# A nanobody against a Ligilactobacillus thioredoxin-like fold protein

The surface covered by the binder was largely helical, with exposed aromatic and aliphatic side chains set among serine, glutamine and lysine. It belonged to a thioredoxin-like fold domain-containing protein from Ligilactobacillus, and the binder was a 126-residue nanobody. All structures and binding effects here were predicted, so experiments might show otherwise.

Target: MDKKNNLKLLLGISGLTAVAAMGWEHYRNHYNLDNHLSFAEKSIIFWQRKVYDQKIKFFIRLKAHNWNELLQNRDHFFVYIGTRNNSQCLSFAPRLSYAAQQAGTNVYYLDTTKEATNPILRHLLEDLQVKNPPALLCVDHGRIIRYDFDEKITDFINAHQN

Starting nanobody: QVQLVESGGGLVQAGGSLRLSCAASGRTFSINIMGWFRQAQGKEREFVATISTKSSDTYYTNSVKGRFTISRDDATNTVYLQMNSLKPEDTAIYYCAAYVPLPGYEDFPFGVELYWGQGTQVTVSS

Here is the predicted structure of the unmutated complex.
Amino acid sequence: MDKKNNLKLLLGISGLTAVAAMGWEHYRNHYNLDNHLSFAEKSIIFWQRKVYDQKIKFFIRLKAHNWNELLQNRDHFFVYIGTRNNSQCLSFAPRLSYAAQQAGTNVYYLDTTKEATNPILRHLLEDLQVKNPPALLCVDHGRIIRYDFDEKITDFINAHQN
Amino acid sequence: QVQLVESGGGLVQAGGSLRLSCAASGRTFSINIMGWFRQAQGKEREFVATISTKSSDTYYTNSVKGRFTISRDDATNTVYLQMNSLKPEDTAIYYCAAYVPLPGYEDFPFGVELYWGQGTQVTVSS
């Protein structure tokens, strides 16, 4: 830091802007390679995870083994699929939480953190065709409508809210 | 703009203690996280400890847990690093850092700017 007193670290709030998407992709690559993480990014990821953990409390936790019961009991619902260990999830879930609160809409949360050791969860994600979190689905009478990350979250929620 | 001034570094024998201070001035209301980093000669700068100015939650790198304590005085915008049971490998320049959200970001910390002090030397002799 001998040349600069200020270091800007842009982690991107949405990853959908051209600049944020480019910086976000480079960040994701470095995060997945231990020897490429910057010395400041680990501390920032810790605080992002703290925010994530607070914001997902707005969601209704859903276990994979209760998926079929939920389908039987609800004709229509939103489900967020993600993990605190994925950088795009860290930015997405707080934005989703805000949008859902503004719309007065409940969102179920299917946590994928333990996918590698939970065969029921892994099979469910295959059935839902969710390969990479984050994902946001609207389930409407058994039909699955997927959020397209090119659209605003609020537009998706408002278009598919009952 | 935020300015940070560290103090409290010095020479101490192994097993001893030091207390670092970092006073923040300028637009201090915008600081969400304050913390300490260190850089040993010939090594990359590394994270040591951070504290939230909102919740007082703390986070430490593994090598200092149980020995170092970060704390904050809200009234003076000052953070402290109490360093106990010091080891020669703790020898470094210690830098204070302030994490400030970029304009338009309410959900810190998804767009941040880091401000740095000039550093204070800590030397631990064996």

Numbering runs sequentially along each chain, not by an antibody scheme. Every change was made in the binder, on the best design so far.

(1) The first candidate carried I33→V in CDR1, where isoleucine rested against target W47. The predicted consequence for complex formation was a loss, and the starting design stayed. No reliable binding geometry emerged, but valine, one carbon smaller, may have covered the indole ring less well.

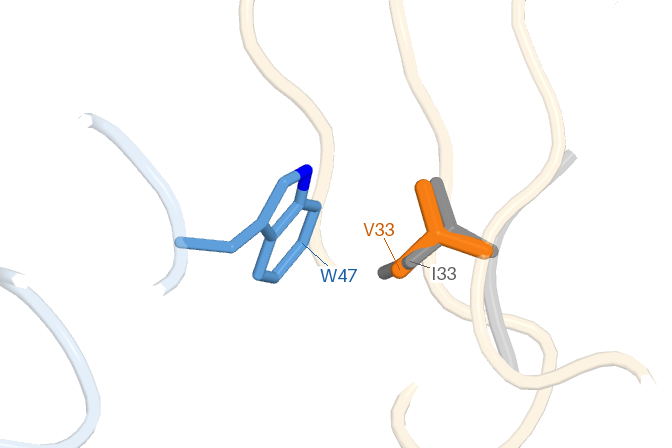
I33→V beside target W47, with the old side chain gray, the new one orange and target residues blue. Dashes in these pictures mark polar contacts in a single prediction; a bond that most other predictions lack is treated as absent in the text.

(2) F110→G + G111→P altered CDR3, where F110 touched target Q48, L90, S91 and P94, and G111 had no lasting partner. The pair was predicted to be detrimental and was dropped. The complex was too uncertain to interpret, though removing a well-packed ring was a plausible cost.

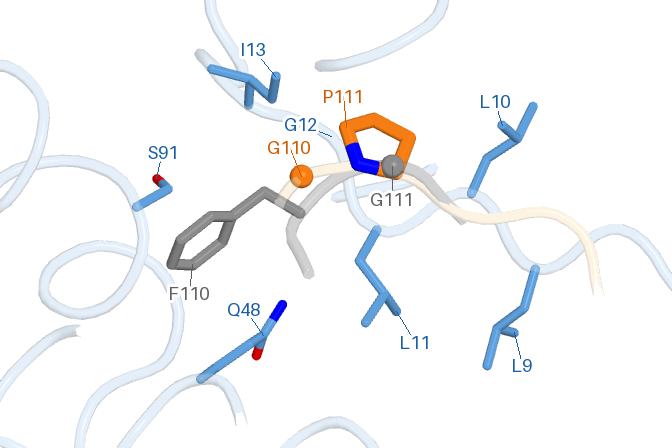
F110→G + G111→P, overlaid on the earlier pose, near target L9 to I13, Q48 and S91.

(3) I33→P + Y99→L + G111→Y replaced the isoleucine on target W47, the unengaged glycine, and a CDR3 tyrosine that hydrogen-bonded to target S43 and lay against I44. The modelling pointed to lower affinity, so the starting design stood. The candidate could not be placed reliably. Leucine lacks tyrosine's hydroxyl, but any of the changes could have been responsible.

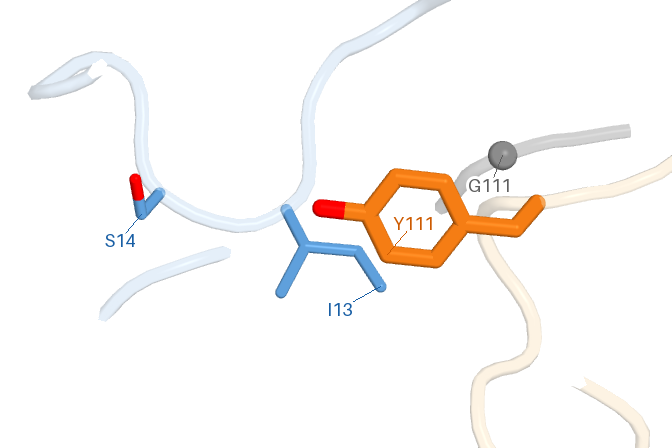
G111→Y, overlaid on the earlier pose, near target I13 and S14.

(4) G111→P alone replaced the CDR3 glycine that made no consistent contact. Affinity was estimated to be higher than that of the starting design, and the change was kept. In a shifted pose, proline met target Y27, and binder F110 gained target I44 and W47. Binder P109 lost its contacts with target Q48, and binder D57 its packing on target K50. Proline restricts the backbone and may have favored a better-fitting loop. This result also implicated F110→G in candidate 2's loss.

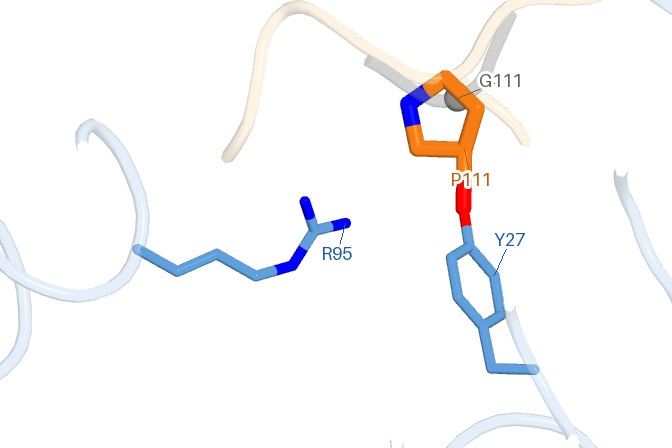
G111→P near target Y27 and R95, with the old binder overlaid on the new pose.

(5) D107→Y + L114→I changed two CDR3 residues: D107 grazed target Y98, and L114 grazed target A40 and I44. The computed result was a gain in binding, and both were carried forward. The pose moved, and Y107 packed against target K55 and Y98, hydrogen-bonded to Q101 and made a backbone hydrogen bond to K55. Binder F108 gained target P94, while I114 only brushed target A40. Tyrosine, offering both a broad ring and a polar tip, seemed well suited to this patch, although neither change was tested alone.

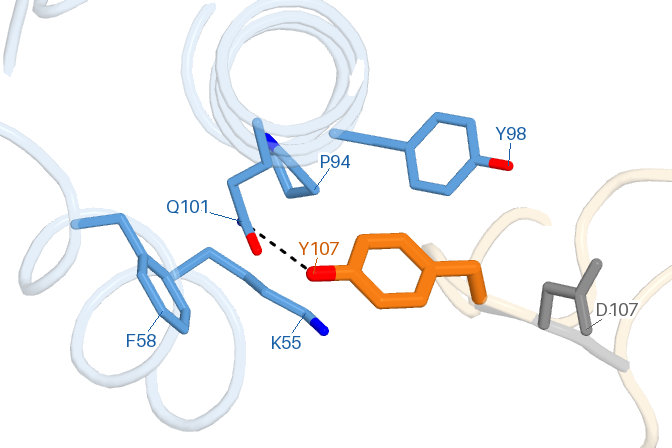
D107→Y among target K55, F58, P94, Y98 and Q101.

(6) N32→Y + I33→V + T58→F spanned CDR1 and CDR2. N32 had no regular partner, I33 lay on target W47, and T58 skimmed target F46 and W47. The combination was predicted to be strongly detrimental and was discarded. Without a dependable pose, contacts could not explain the size of the loss.

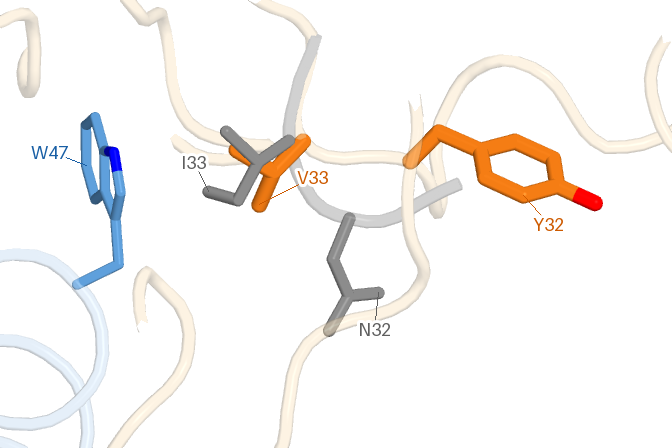
N32→Y + I33→V, overlaid on the earlier pose, beside target W47.

(7) I33→V again shortened the side chain on target W47, now in the presence of Y107, P111 and I114. The prediction was a loss in affinity, and isoleucine stayed. Valine still reached W47, but the pose shifted. As in candidate 1, isoleucine's extra carbon probably gave a better fit.

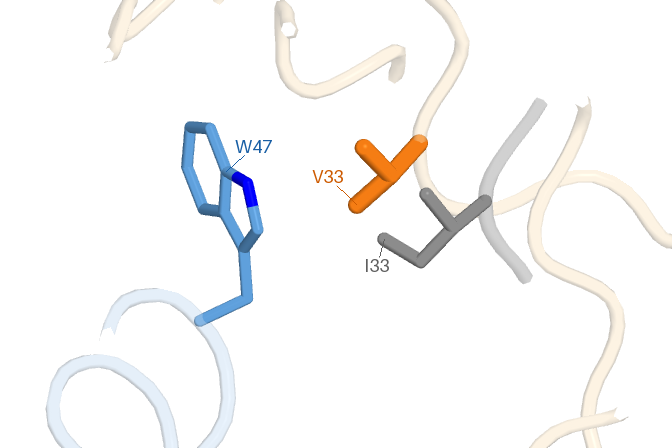
I33→V next to target W47.

(8) Y59→M + Y107→G + F108→P removed three aromatic rings. Y59 in CDR2 touched target S43, F46 and W47; Y107 engaged target K55, Y98 and Q101; and F108 covered target P94, R95 and Y98. Estimated affinity fell far below that of the best design so far, which was retained. No trustworthy arrangement was found. Lost aromatic packing and an altered CDR3 backbone were both plausible causes.

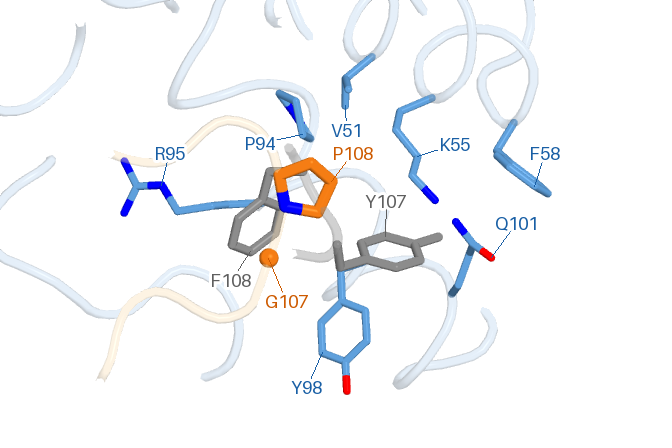
Y107→G + F108→P with target V51, K55, F58, P94, R95, Y98 and Q101.

(9) Y59→S + P111→N replaced the tyrosine on target S43, F46 and W47, along with the proline, which by then had no persistent contact. A large loss in complex formation was predicted, and neither was kept. The geometry was unresolved, but serine presumably covered less of the helix, and asparagine may have loosened the loop.

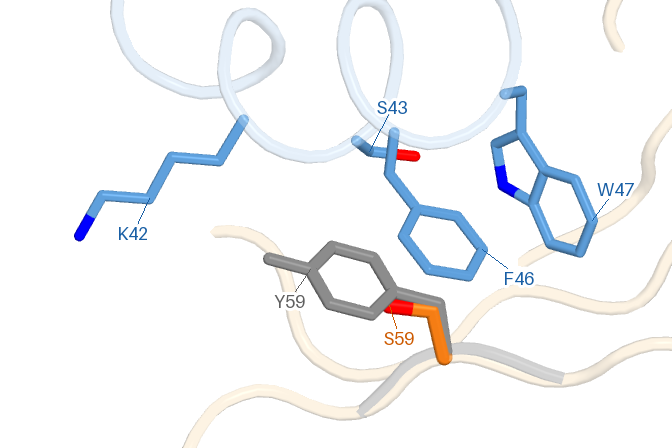
Y59→S, overlaid on the earlier pose, near target K42, S43, F46 and W47.

(10) Y99→R + Y107→F + F110→T all fell in CDR3. Y99 contacted target S43 and I44, Y107 held target K55, Y98 and Q101, and F110 lay against target I44, W47, Q48 and V51. The set was modelled as highly detrimental and was rejected. No clear pose remained. An added charge, a missing hydroxyl and a smaller nonpolar surface could each have contributed.

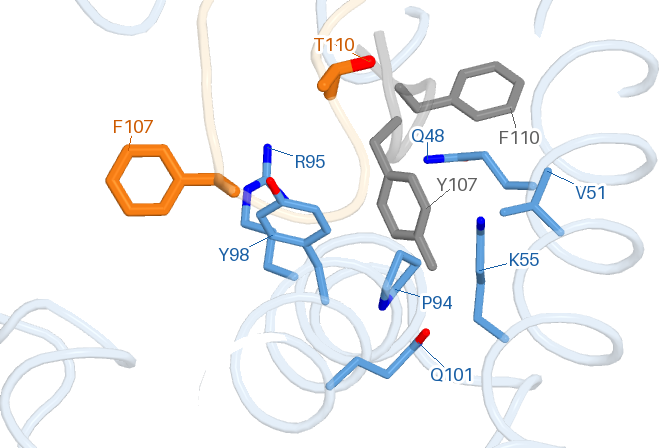
Y107→F + F110→T, overlaid on the earlier pose, near target Q48, V51, K55, Y98 and Q101.

(11) I33→M + F108→Y exchanged the isoleucine on target W47 and the phenylalanine on target P94, R95 and Y98. The calculation suggested much weaker affinity, so neither was adopted. The binder's placement was uncertain. Both changes were chemically mild, suggesting that at least one site was sensitive to shape or polarity.

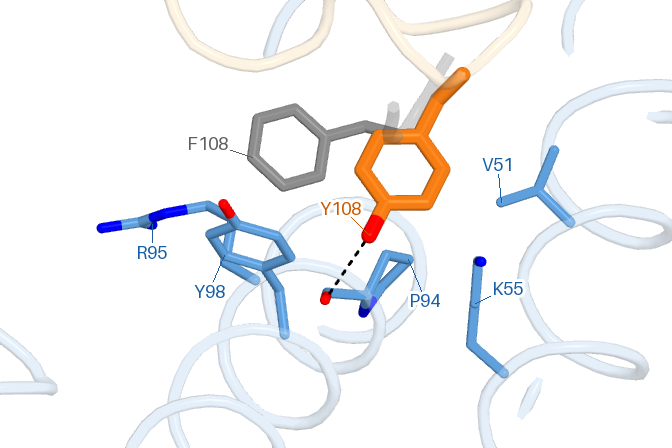
F108→Y among target V51, K55, P94, R95 and Y98.

(12) Y107→L + F108→H + P111→I replaced the tyrosine on target K55, Y98 and Q101, the phenylalanine on target P94, R95 and Y98, and the unpartnered proline. Affinity was estimated to be far lower than that of the best design so far, which stood. In the shifted complex, L107 kept only target Y98, H108 packed against and hydrogen-bonded to target R95, and I111 grazed target G12. Binder F110 lost target I44. The new hydrogen bond apparently could not offset the lost bonds and packing.

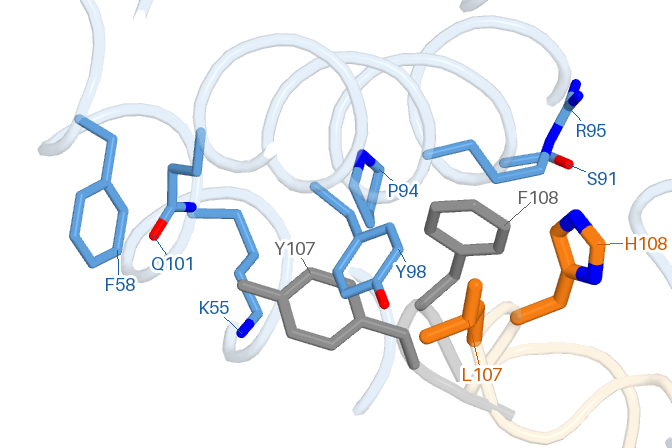
Y107→L + F108→H with target K55, F58, S91, P94, R95, Y98 and Q101.

(13) F29→S + N32→Y + T58→F changed two CDR1 residues without stable contacts and the threonine skimming target F46 and W47. The predicted effect on complex formation was a gain, and all were kept. Y32 packed against target V51, S29 remained unengaged, and binder F58 touched as lightly as threonine had. As the pose adjusted, binder D57 regained packing on target K50, and binder Y59 lost target W47. Covering nonpolar V51 may have helped, but candidate 6 also contained Y32 and F58, so the outcome evidently depended on binder position 29, 33 or both.

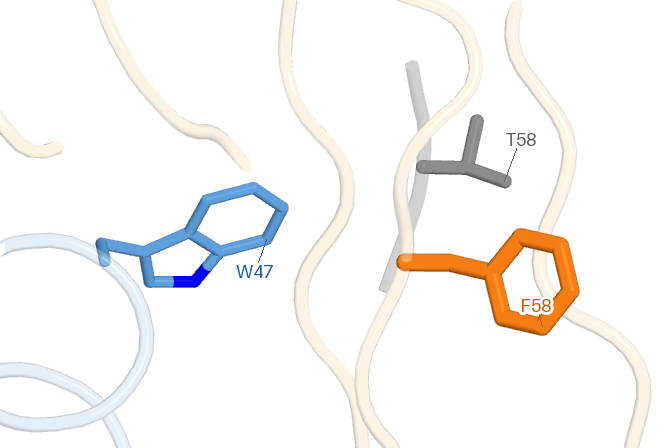
T58→F beside target W47.

(14) Y99→D + Y107→S + F108→W altered the hydrogen-bond partner of target S43 and the two rings spanning target K55, P94, R95, Y98 and Q101. This was computed to be severely detrimental to binding and was set aside. No credible pose showed why, though aspartate and serine may have been too short, and tryptophan too bulky.

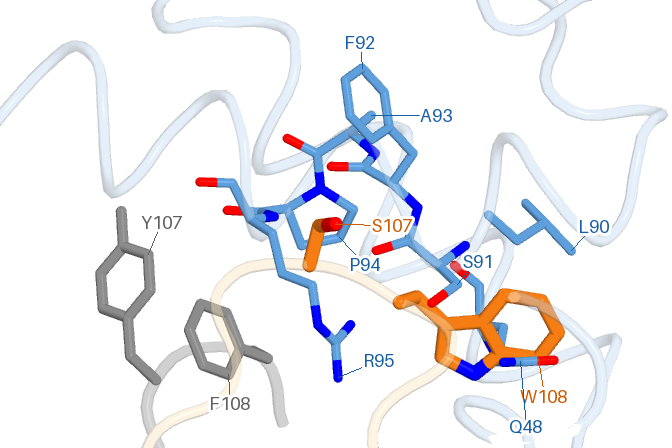
Y107→S + F108→W, overlaid on the earlier pose, near target Q48 and L90 to R95.

(15) Y107→D + P111→G + I114→L restored the original CDR3. Y107 had engaged target K55, Y98 and Q101, P111 had brushed target L11, G12 and R95, and I114 had grazed target A40. The modelling indicated a large drop in affinity, and the reversal was discarded. The complex was poorly defined, suggesting that the CDR1 and CDR2 changes could not substitute for the remodelled CDR3.

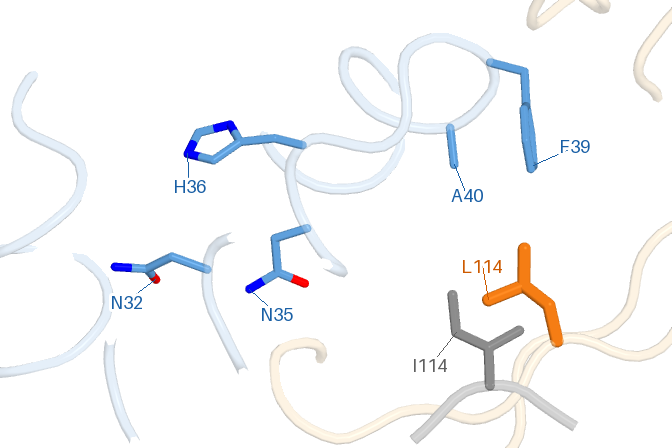
I114→L near target N32, N35, H36, F39 and A40.

The best design overall was candidate 13, carrying F29→S + N32→Y + T58→F + D107→Y + G111→P + L114→I. It was predicted to bind far better than the starting nanobody, through a confidently modelled interface.

Final nanobody: QVQLVESGGGLVQAGGSLRLSCAASGRTSSIYIMGWFRQAQGKEREFVATISTKSSDFYYTNSVKGRFTISRDDATNTVYLQMNSLKPEDTAIYYCAAYVPLPGYEYFPFPVEIYWGQGTQVTVSS

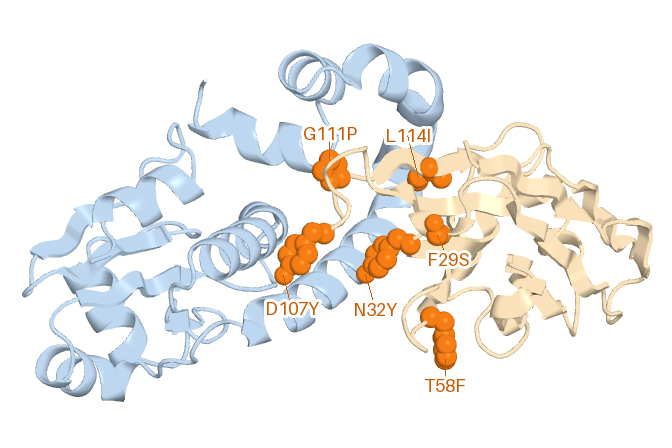
The final complex, with the target pale blue, the binder pale orange and side chains differing from the start as orange spheres.

The predictions favored a binder that covered two helical patches. On the first, target W47 was met by binder I33, T50, S52, D57 and F110, with isoleucine preferred to valine at 33 and a large nonpolar ring favored at 110. Around it, binder Y99 and T50 hydrogen-bonded to target S43, acidic D57 paired with target K50, Y59 covered target F46, and Y32 reached target V51. Framework residues, including F37, R45 and W116, packed against target F39.

On the second patch, formed by target P94, R95, Y98 and Q101 with nearby K55, the predictions favored a hydrogen-bonding tyrosine at binder position 107 and phenylalanine at 108, with proline at 111 probably shaping the loop. They argued against shortening I33, giving up that proline, or replacing the aromatic residues at 59, 99, 107, 108 and 110, although those rings were only ever replaced in combination with other changes.